The starting design was a 76-residue minibinder set against the cyanophage baseplate Pam3 plug gp18 domain-containing protein from Desulfovibrionales. All structures and binding effects here were predicted rather than measured, and they may be mistaken.

The target, possibly one domain of the full protein: MRYVIPLTPEPQRFSIVLAGRELLLAVRWMDAPEGGWLLDMADAEGVPLVSGIPLVAGCDLLEPYAYLGLGGALLLSGDEPPSPDTLGRGVDLLFEVADHG

The starting binder: LPVSEDTKRIFRNAVKRIEEINLLERYVYIPMSEEEMEASLRYAIKKYGKKYDITAEPVPGGNFVQIRFRKNPWWQ

A model of the two together, with the target as the first chain:
Amino acid sequence: MRYVIPLTPEPQRFSIVLAGRELLLAVRWMDAPEGGWLLDMADAEGVPLVSGIPLVAGCDLLEPYAYLGLGGALLLSGDEPPSPDTLGRGVDLLFEVADHG
Amino acid sequence: LPVSEDTKRIFRNAVKRIEEINLLERYVYIPMSEEEMEASLRYAIKKYGKKYDITAEPVPGGNFVQIRFRKNPWWQ
Repeated sequence: MRYVIPLTPEPQRFSIVLAGRELLLAVRWMDAPEGGWLLDMADAEGVPLVSGIPLVAGCDLLEPYAYLGLGGALLLSGDEPPSPDTLGRGVDLLFEVADHG
Repeated sequence: LPVSEDTKRIFRNAVKRIEEINLLERYVYIPMSEEEMEASLRYAIKKYGKKYDITAEPVPGGNFVQIRFRKNPWWQ
């Protein structure tokens, strides 16, 4: 099952339920030579879980954080990272849950 | 259709965050059916609708409903 996380090409913060768990997400732009869009995740009480996940294509963004047990993969659509203009506008953030059929 | 206690808690947290850090609005994304969306919106409007403009919309491409709580600047 694939869920599109609705983003705009702006810094933003919101609450979202992923695999039954309430999370606080923040998306921010790091204006630096190796910069780009970054994702921060906190629990429902605002306690940080992971900060500074770079939004990159071609891998499960949560793979290094499997110990968090978030119940799915976090992926970008396509094969390119989001630019300042394409986040949520051609490059989508996806949460994918395995079907247990 | 009753609104789940988890949904009620999530709404309470959203309002709390608006008030604590003086936000204008907060978005919440919850996977739910259209029937659940309608019930949740009615609950939220009944409980918070005097102070907040509340909307709910299905998000294209996913099963999320986007629920927005926005301070009503005309209301006390």

The binder's first strand lay alongside a target strand, with backbone hydrogen bonds from its Tyr27 and Tyr29 to target Ser15, and from Tyr29 to target Val17. Tyr29 and the binder's Phe64 covered a largely hydrophobic patch nearby. Around them, binder loop residues Val59 and Asn63 touched target Pro6 and Tyr3, while Ile10 and Arg17 of the binder's first helix rested on target Glu22 and Leu24. This design was the first reference, meaning the best so far, on which the next mutant was built.

## Y27W

Tyr27, in the binder's first strand, shared a backbone hydrogen bond with target Ser15. With tryptophan there, the mutant underperformed in silico. It had no reliable pose, so we can only suspect that the larger ring fitted poorly beside the paired strands.

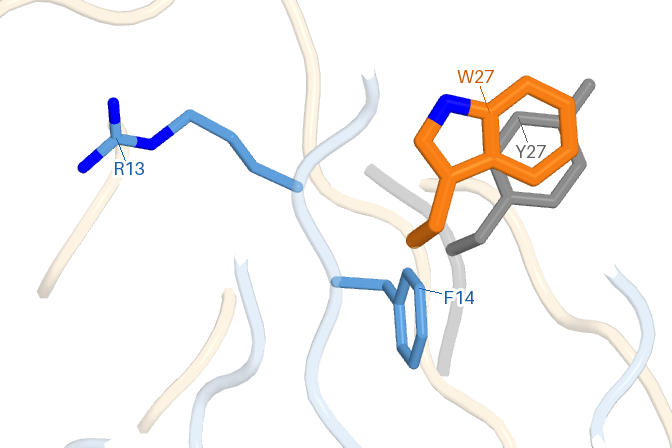
Y27W, with the old side chain in gray, the new one in orange, and target Arg13 and Phe14 in blue. Dashes in these pictures mark polar contacts in a single prediction; some don't hold up in repeat predictions, and the text doesn't count them.

## I30A

Further along that strand, alanine replaced Ile30, which lay against target Val17. The modelled interaction got weaker. No dependable pose emerged, but a methyl group probably left too little nonpolar surface to meet the valine.

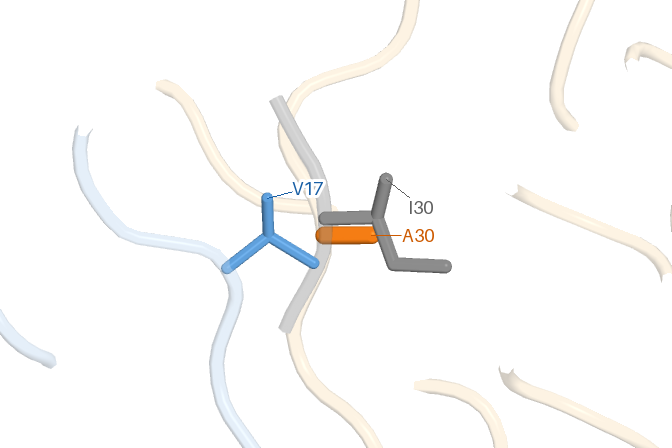
I30A beside target Val17.

## I30F+N63F

Two phenylalanines came in together, replacing binder Ile30 on target Val17 and loop residue Asn63 on target Tyr3. This mutant underperformed by a wide margin in silico. Crowding is plausible, but the pose was uncertain and neither substitution could be blamed alone.

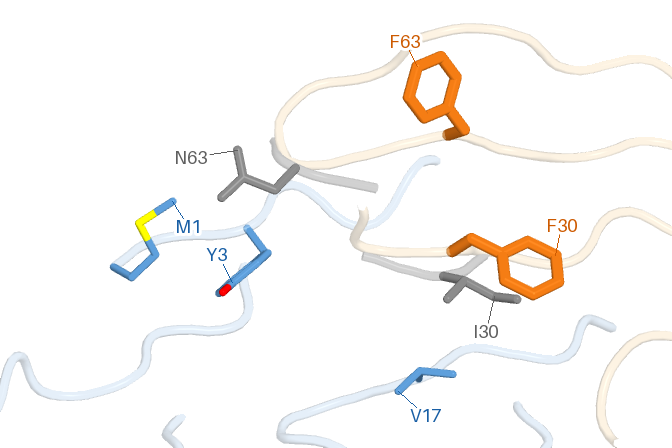
I30F+N63F laid onto the reference pose, with target Met1, Tyr3 and Val17.

## F64E

Now consider Phe64, in the binder's third strand, which touched target Tyr3, Val4, Ile16 and Leu18. Glutamate made the modelled interaction much weaker. The binder could not be placed with confidence, likely because a charged group that prefers water is a poor substitute for a ring in a hydrophobic patch.

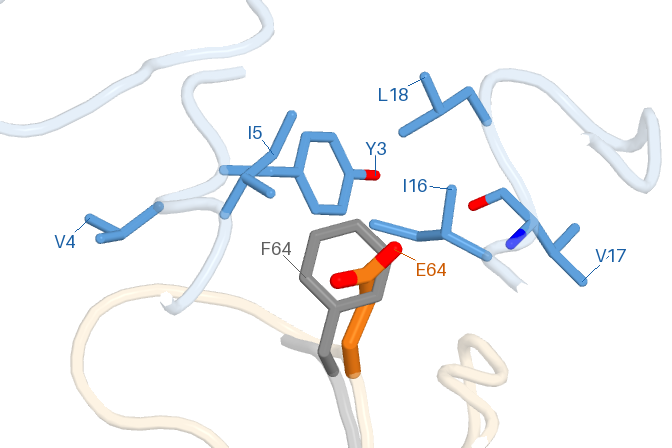
F64E laid onto the reference pose, among target Tyr3, Val4, Ile16 and Leu18.

## Y29N

Binder Tyr29 had two jobs: its backbone paired with the target strand, and its ring met target Pro6, Phe14 and Ile16. The asparagine mutant greatly underperformed in silico and gave no trustworthy pose. Asparagine can make the same backbone bonds, which points to the lost ring as the likely cause.

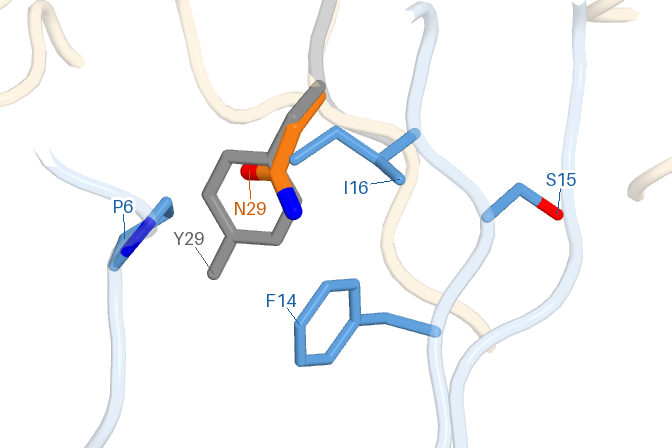
Y29N with target Pro6, Phe14, Ser15 and Ile16.

## G62F

Gly62 sat in a binder loop without any lasting target contact. When it became phenylalanine, the modelled interaction weakened, and the starting design remained the reference. With no reliable pose, contacts could not explain this; perhaps the loop needed glycine's flexibility.

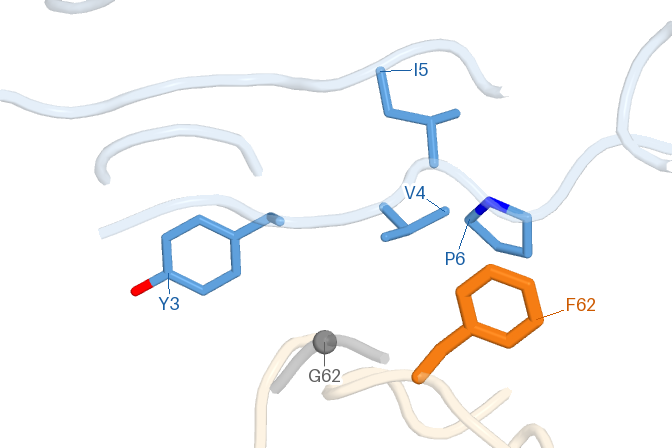
G62F near target Tyr3, Val4, Ile5 and Pro6.

## R26H

Back on the binder's first strand, Arg26 leaned on target Phe14. The histidine mutant far outperformed the starting design in silico and became the reference. His26 kept the Phe14 contact and added a hydrogen bond to target Ser15. A ring able both to pack and to hydrogen-bond probably suited this spot better than a long, flexible, charged chain.

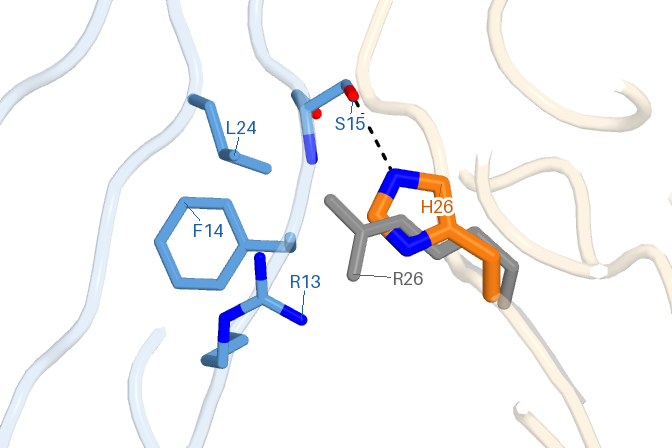
R26H with target Arg13, Phe14, Ser15 and Leu24.

## H26W

That histidine, touching target Phe14 and bonded to Ser15, was next exchanged for tryptophan. The modelled interaction was essentially unchanged, so His26 stayed. Trp26 lay against target Arg13, Phe14 and Ser15 and retained the hydrogen bond, suggesting that the shared bond mattered more than extra surface.

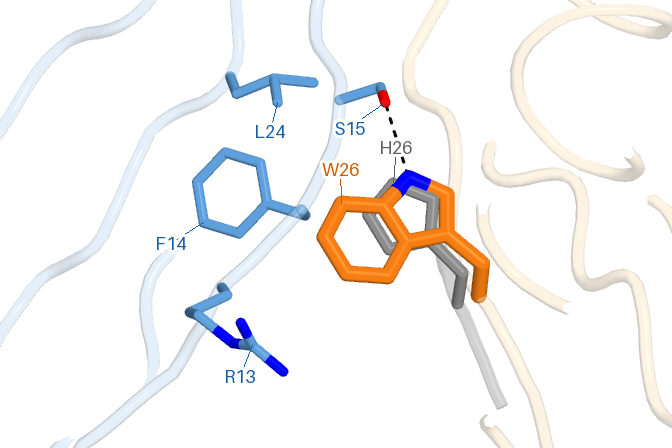
H26W beside target Arg13, Phe14, Ser15 and Leu24.

## R17M

In the reference, the binder's helical Arg17 now touched target Leu24, formed a salt bridge with Glu22, and hydrogen-bonded to Ser15 and the backbone of Ala44. Methionine performed about equally in silico and was not kept. It retained only the Leu24 contact. Arginine's polar bonds may therefore have added little, as often happens when they merely replace bonds to water.

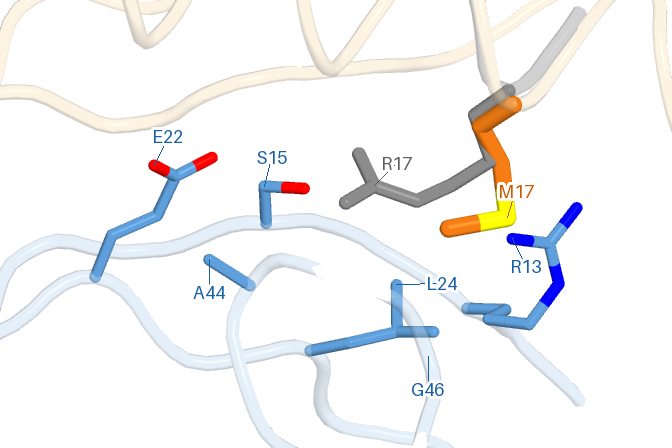
R17M among target Ser15, Glu22, Leu24 and Ala44.

## R17E+V28L

Here the same arginine became glutamate, while binder Val28, a strand residue resting on target Ser15, became leucine. The pair underperformed in silico. Glu17 kept target Leu24 and formed a salt bridge with target Arg13, but lost arginine's polar bonds, and Leu28 only grazed Ser15. Binder Phe64 gained contacts with target Val4 and Ile5. The losses apparently outweighed the gains, though either substitution could have been responsible.

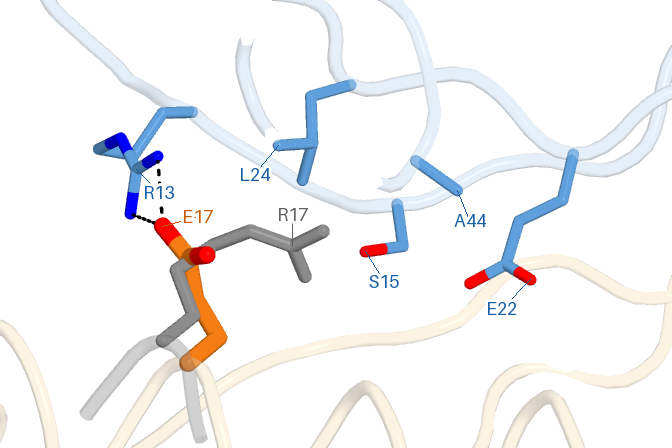
R17E with target Arg13, Ser15, Glu22, Leu24 and Ala44.

## V28Y

Binder Val28, against target Ser15, was then changed alone to tyrosine. The modelled interaction became far weaker. Tyr28 touched target Ser15 and Glu22 and even hydrogen-bonded to the glutamate, but binder Ile10 lost its own contact with Glu22. The large ring may have intruded where the helix met the target.

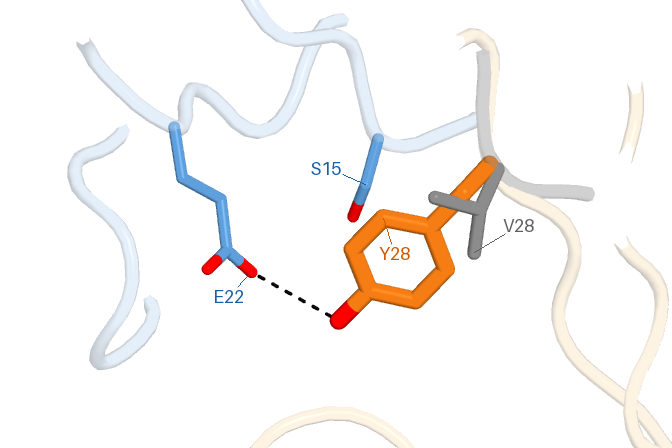
V28Y beside target Ser15 and Glu22.

## H26Y+V28Y

Tyrosines replaced both binder His26, which engaged target Phe14 and Ser15, and Val28, which also met Ser15. In silico, the mutant underperformed severely, and its pose was unresolved. V28Y had caused a large loss by itself, so this tells us little about tyrosine at position 26.

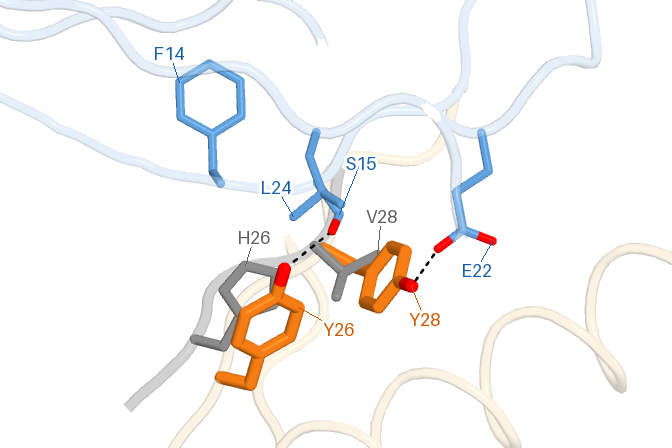
H26Y+V28Y with target Phe14, Ser15, Glu22 and Leu24.

## L23E

Leu23, in a binder loop, only brushed target Arg13. Glutamate left the modelled interaction about as strong as before, and leucine was retained. Glu23 did form a salt bridge with Arg13, but the attraction may have only just repaid the cost of shedding water and ordering the side chains.

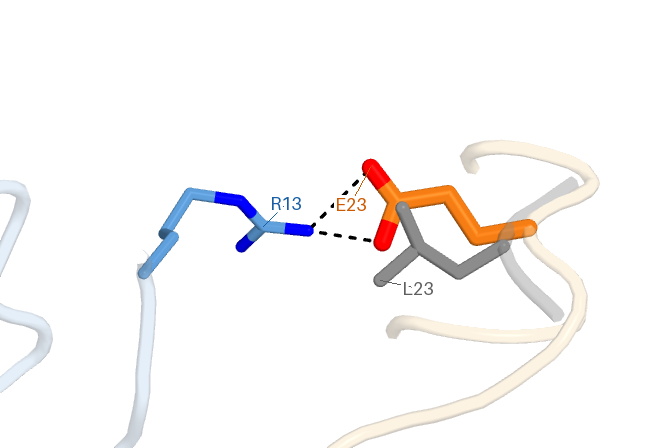
L23E next to target Arg13.

## Y27I

Binder Tyr27, with its backbone bond to target Ser15, was this time replaced by isoleucine. The mutant outperformed the reference in silico and took its place, carrying His26 along. Ile27 preserved the bond and added packing against target Phe14. Its compact, beta-branched side chain favors strands and probably fitted here better than either tyrosine or tryptophan.

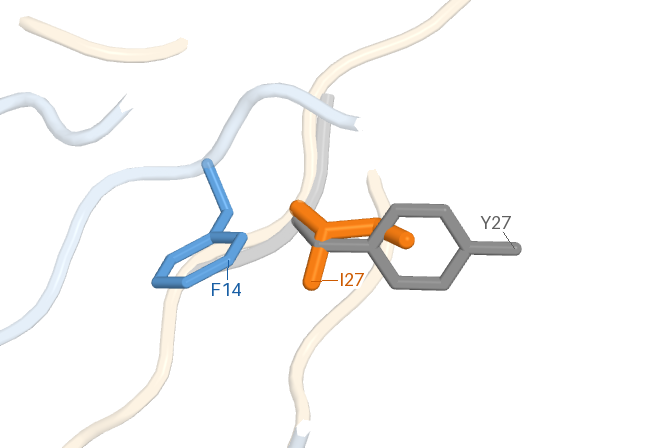
Y27I beside target Phe14.

## V28Y alongside Ile27

On the new reference, binder Val28 still rested on target Ser15, and tyrosine was tried again. The modelled interaction weakened sharply. Tyr28 once more touched Ser15 and bonded to target Glu22, while the binder's Asn13 lost its hydrogen bond to that glutamate. In both backgrounds, then, tyrosine seemed to compete with the helix for Glu22.

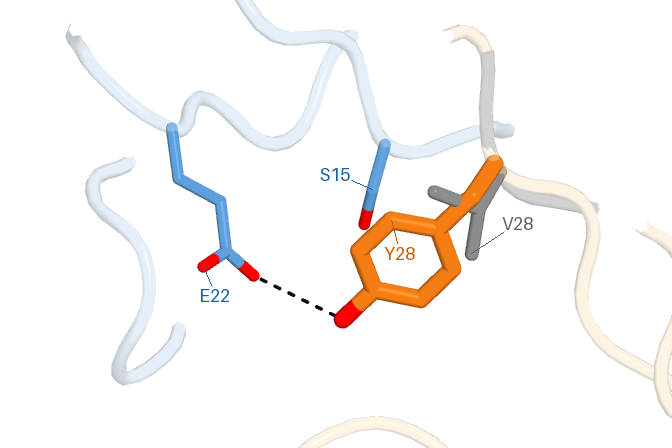
V28Y with target Ser15 and Glu22.

## I21E+P31V

Binder Ile21, in the helix, made glancing contact with target Arg13, and Pro31, in the first strand, lay on target Val17. With glutamate and valine in their respective places, the modelled interaction got stronger, and this mutant became the reference.

Glu21 formed a salt bridge with Arg13, and Val31 settled against target Tyr3. Binder His26 also gained a hydrogen bond to the backbone of target Ser15, and Phe64 a contact with target Val4. Charge pairing, a strand freed from proline's constraint, or both could have helped; neither substitution was tested alone.

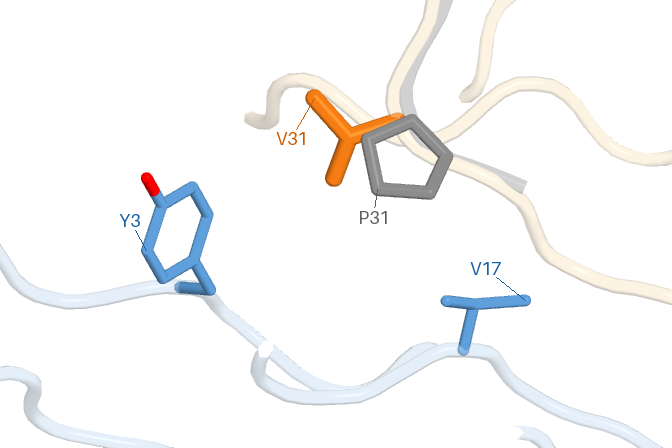
P31V with target Tyr3 and Val17.

## R9L+R17F

Two arginines in the binder's helix changed together. Arg9, which skimmed target Glu22, became leucine. Arg17, which touched target Leu24 and bonded to Ser15 and Ala44 but sat near the target's positive Arg13, became phenylalanine. The mutant roughly matched the reference in silico and was not carried forward. Leu9 made no persistent contact, while Phe17 lay against target Leu24, Glu45 and Gly46. Added packing and reduced repulsion may have balanced the lost bonds.

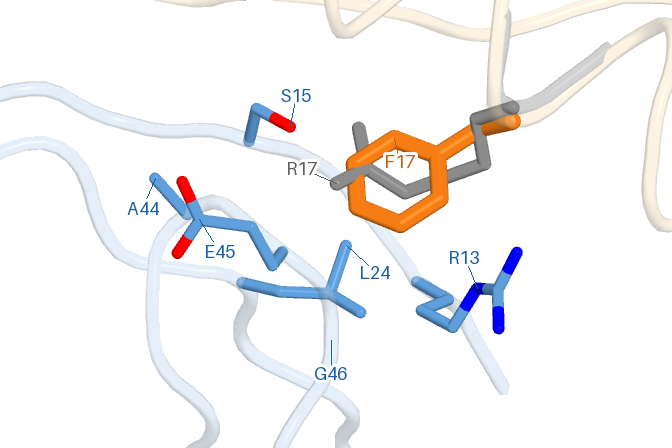
R17F among target Arg13, Leu24, Glu45 and Gly46.

## E21Y+Y29P

Tyrosine replaced binder Glu21, the partner of target Arg13, and proline replaced Tyr29, which paired with the target strand and covered Pro6, Phe14 and Ile16. The mutant underperformed heavily in silico, with no credible pose. Proline lacks both an aromatic ring and a backbone NH, making it the likelier culprit, although removing the salt bridge may have contributed.

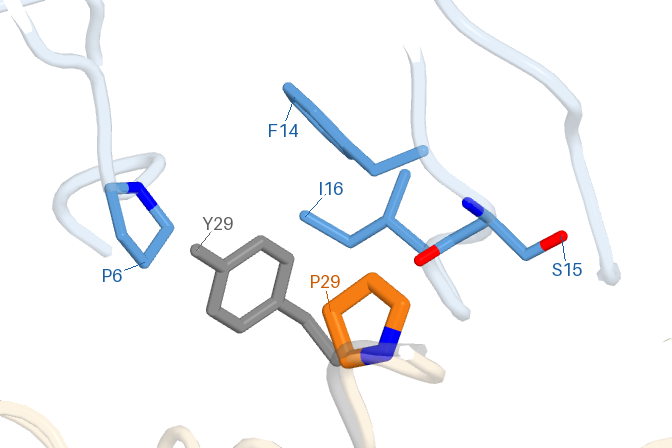
Y29P laid onto the reference pose, with target Pro6, Phe14, Ser15 and Ile16.

## What the predictions favored

The best design carried I21E+R26H+Y27I+P31V. It far outperformed the start in silico, and its interface was predicted with confidence.

Its sequence: LPVSEDTKRIFRNAVKRIEEENLLEHIVYIVMSEEEMEASLRYAIKKYGKKYDITAEPVPGGNFVQIRFRKNPWWQ

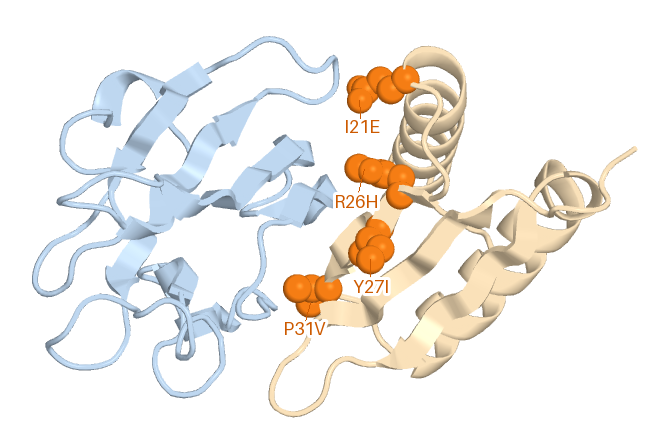
The whole final complex, with the target in pale blue, the binder in pale orange, and side chains that differ from the start as orange spheres.

For this target, the predictions favored a binder strand paired with target Ser15 and Val17, supported by aromatic rings at binder positions 29 and 64 over the hydrophobic patch. Along that strand, they preferred a hydrogen-bonding ring, histidine or tryptophan, at 26, and beta-branched nonpolar side chains at 27, 28 and 30. Glutamate at 21, facing target Arg13, and valine at 31 were favored as a pair. Position 17 was more tolerant, accepting arginine or a sizeable nonpolar side chain against target Leu24.

The changes to avoid, by these predictions, were charge at binder position 64, loss of the ring at 29, bulky aromatics at 27, 28 or 62, and trimming 30 to alanine. An extra hydrogen bond or salt bridge did not guarantee a stronger modelled interaction, especially when it came at the expense of an existing contact.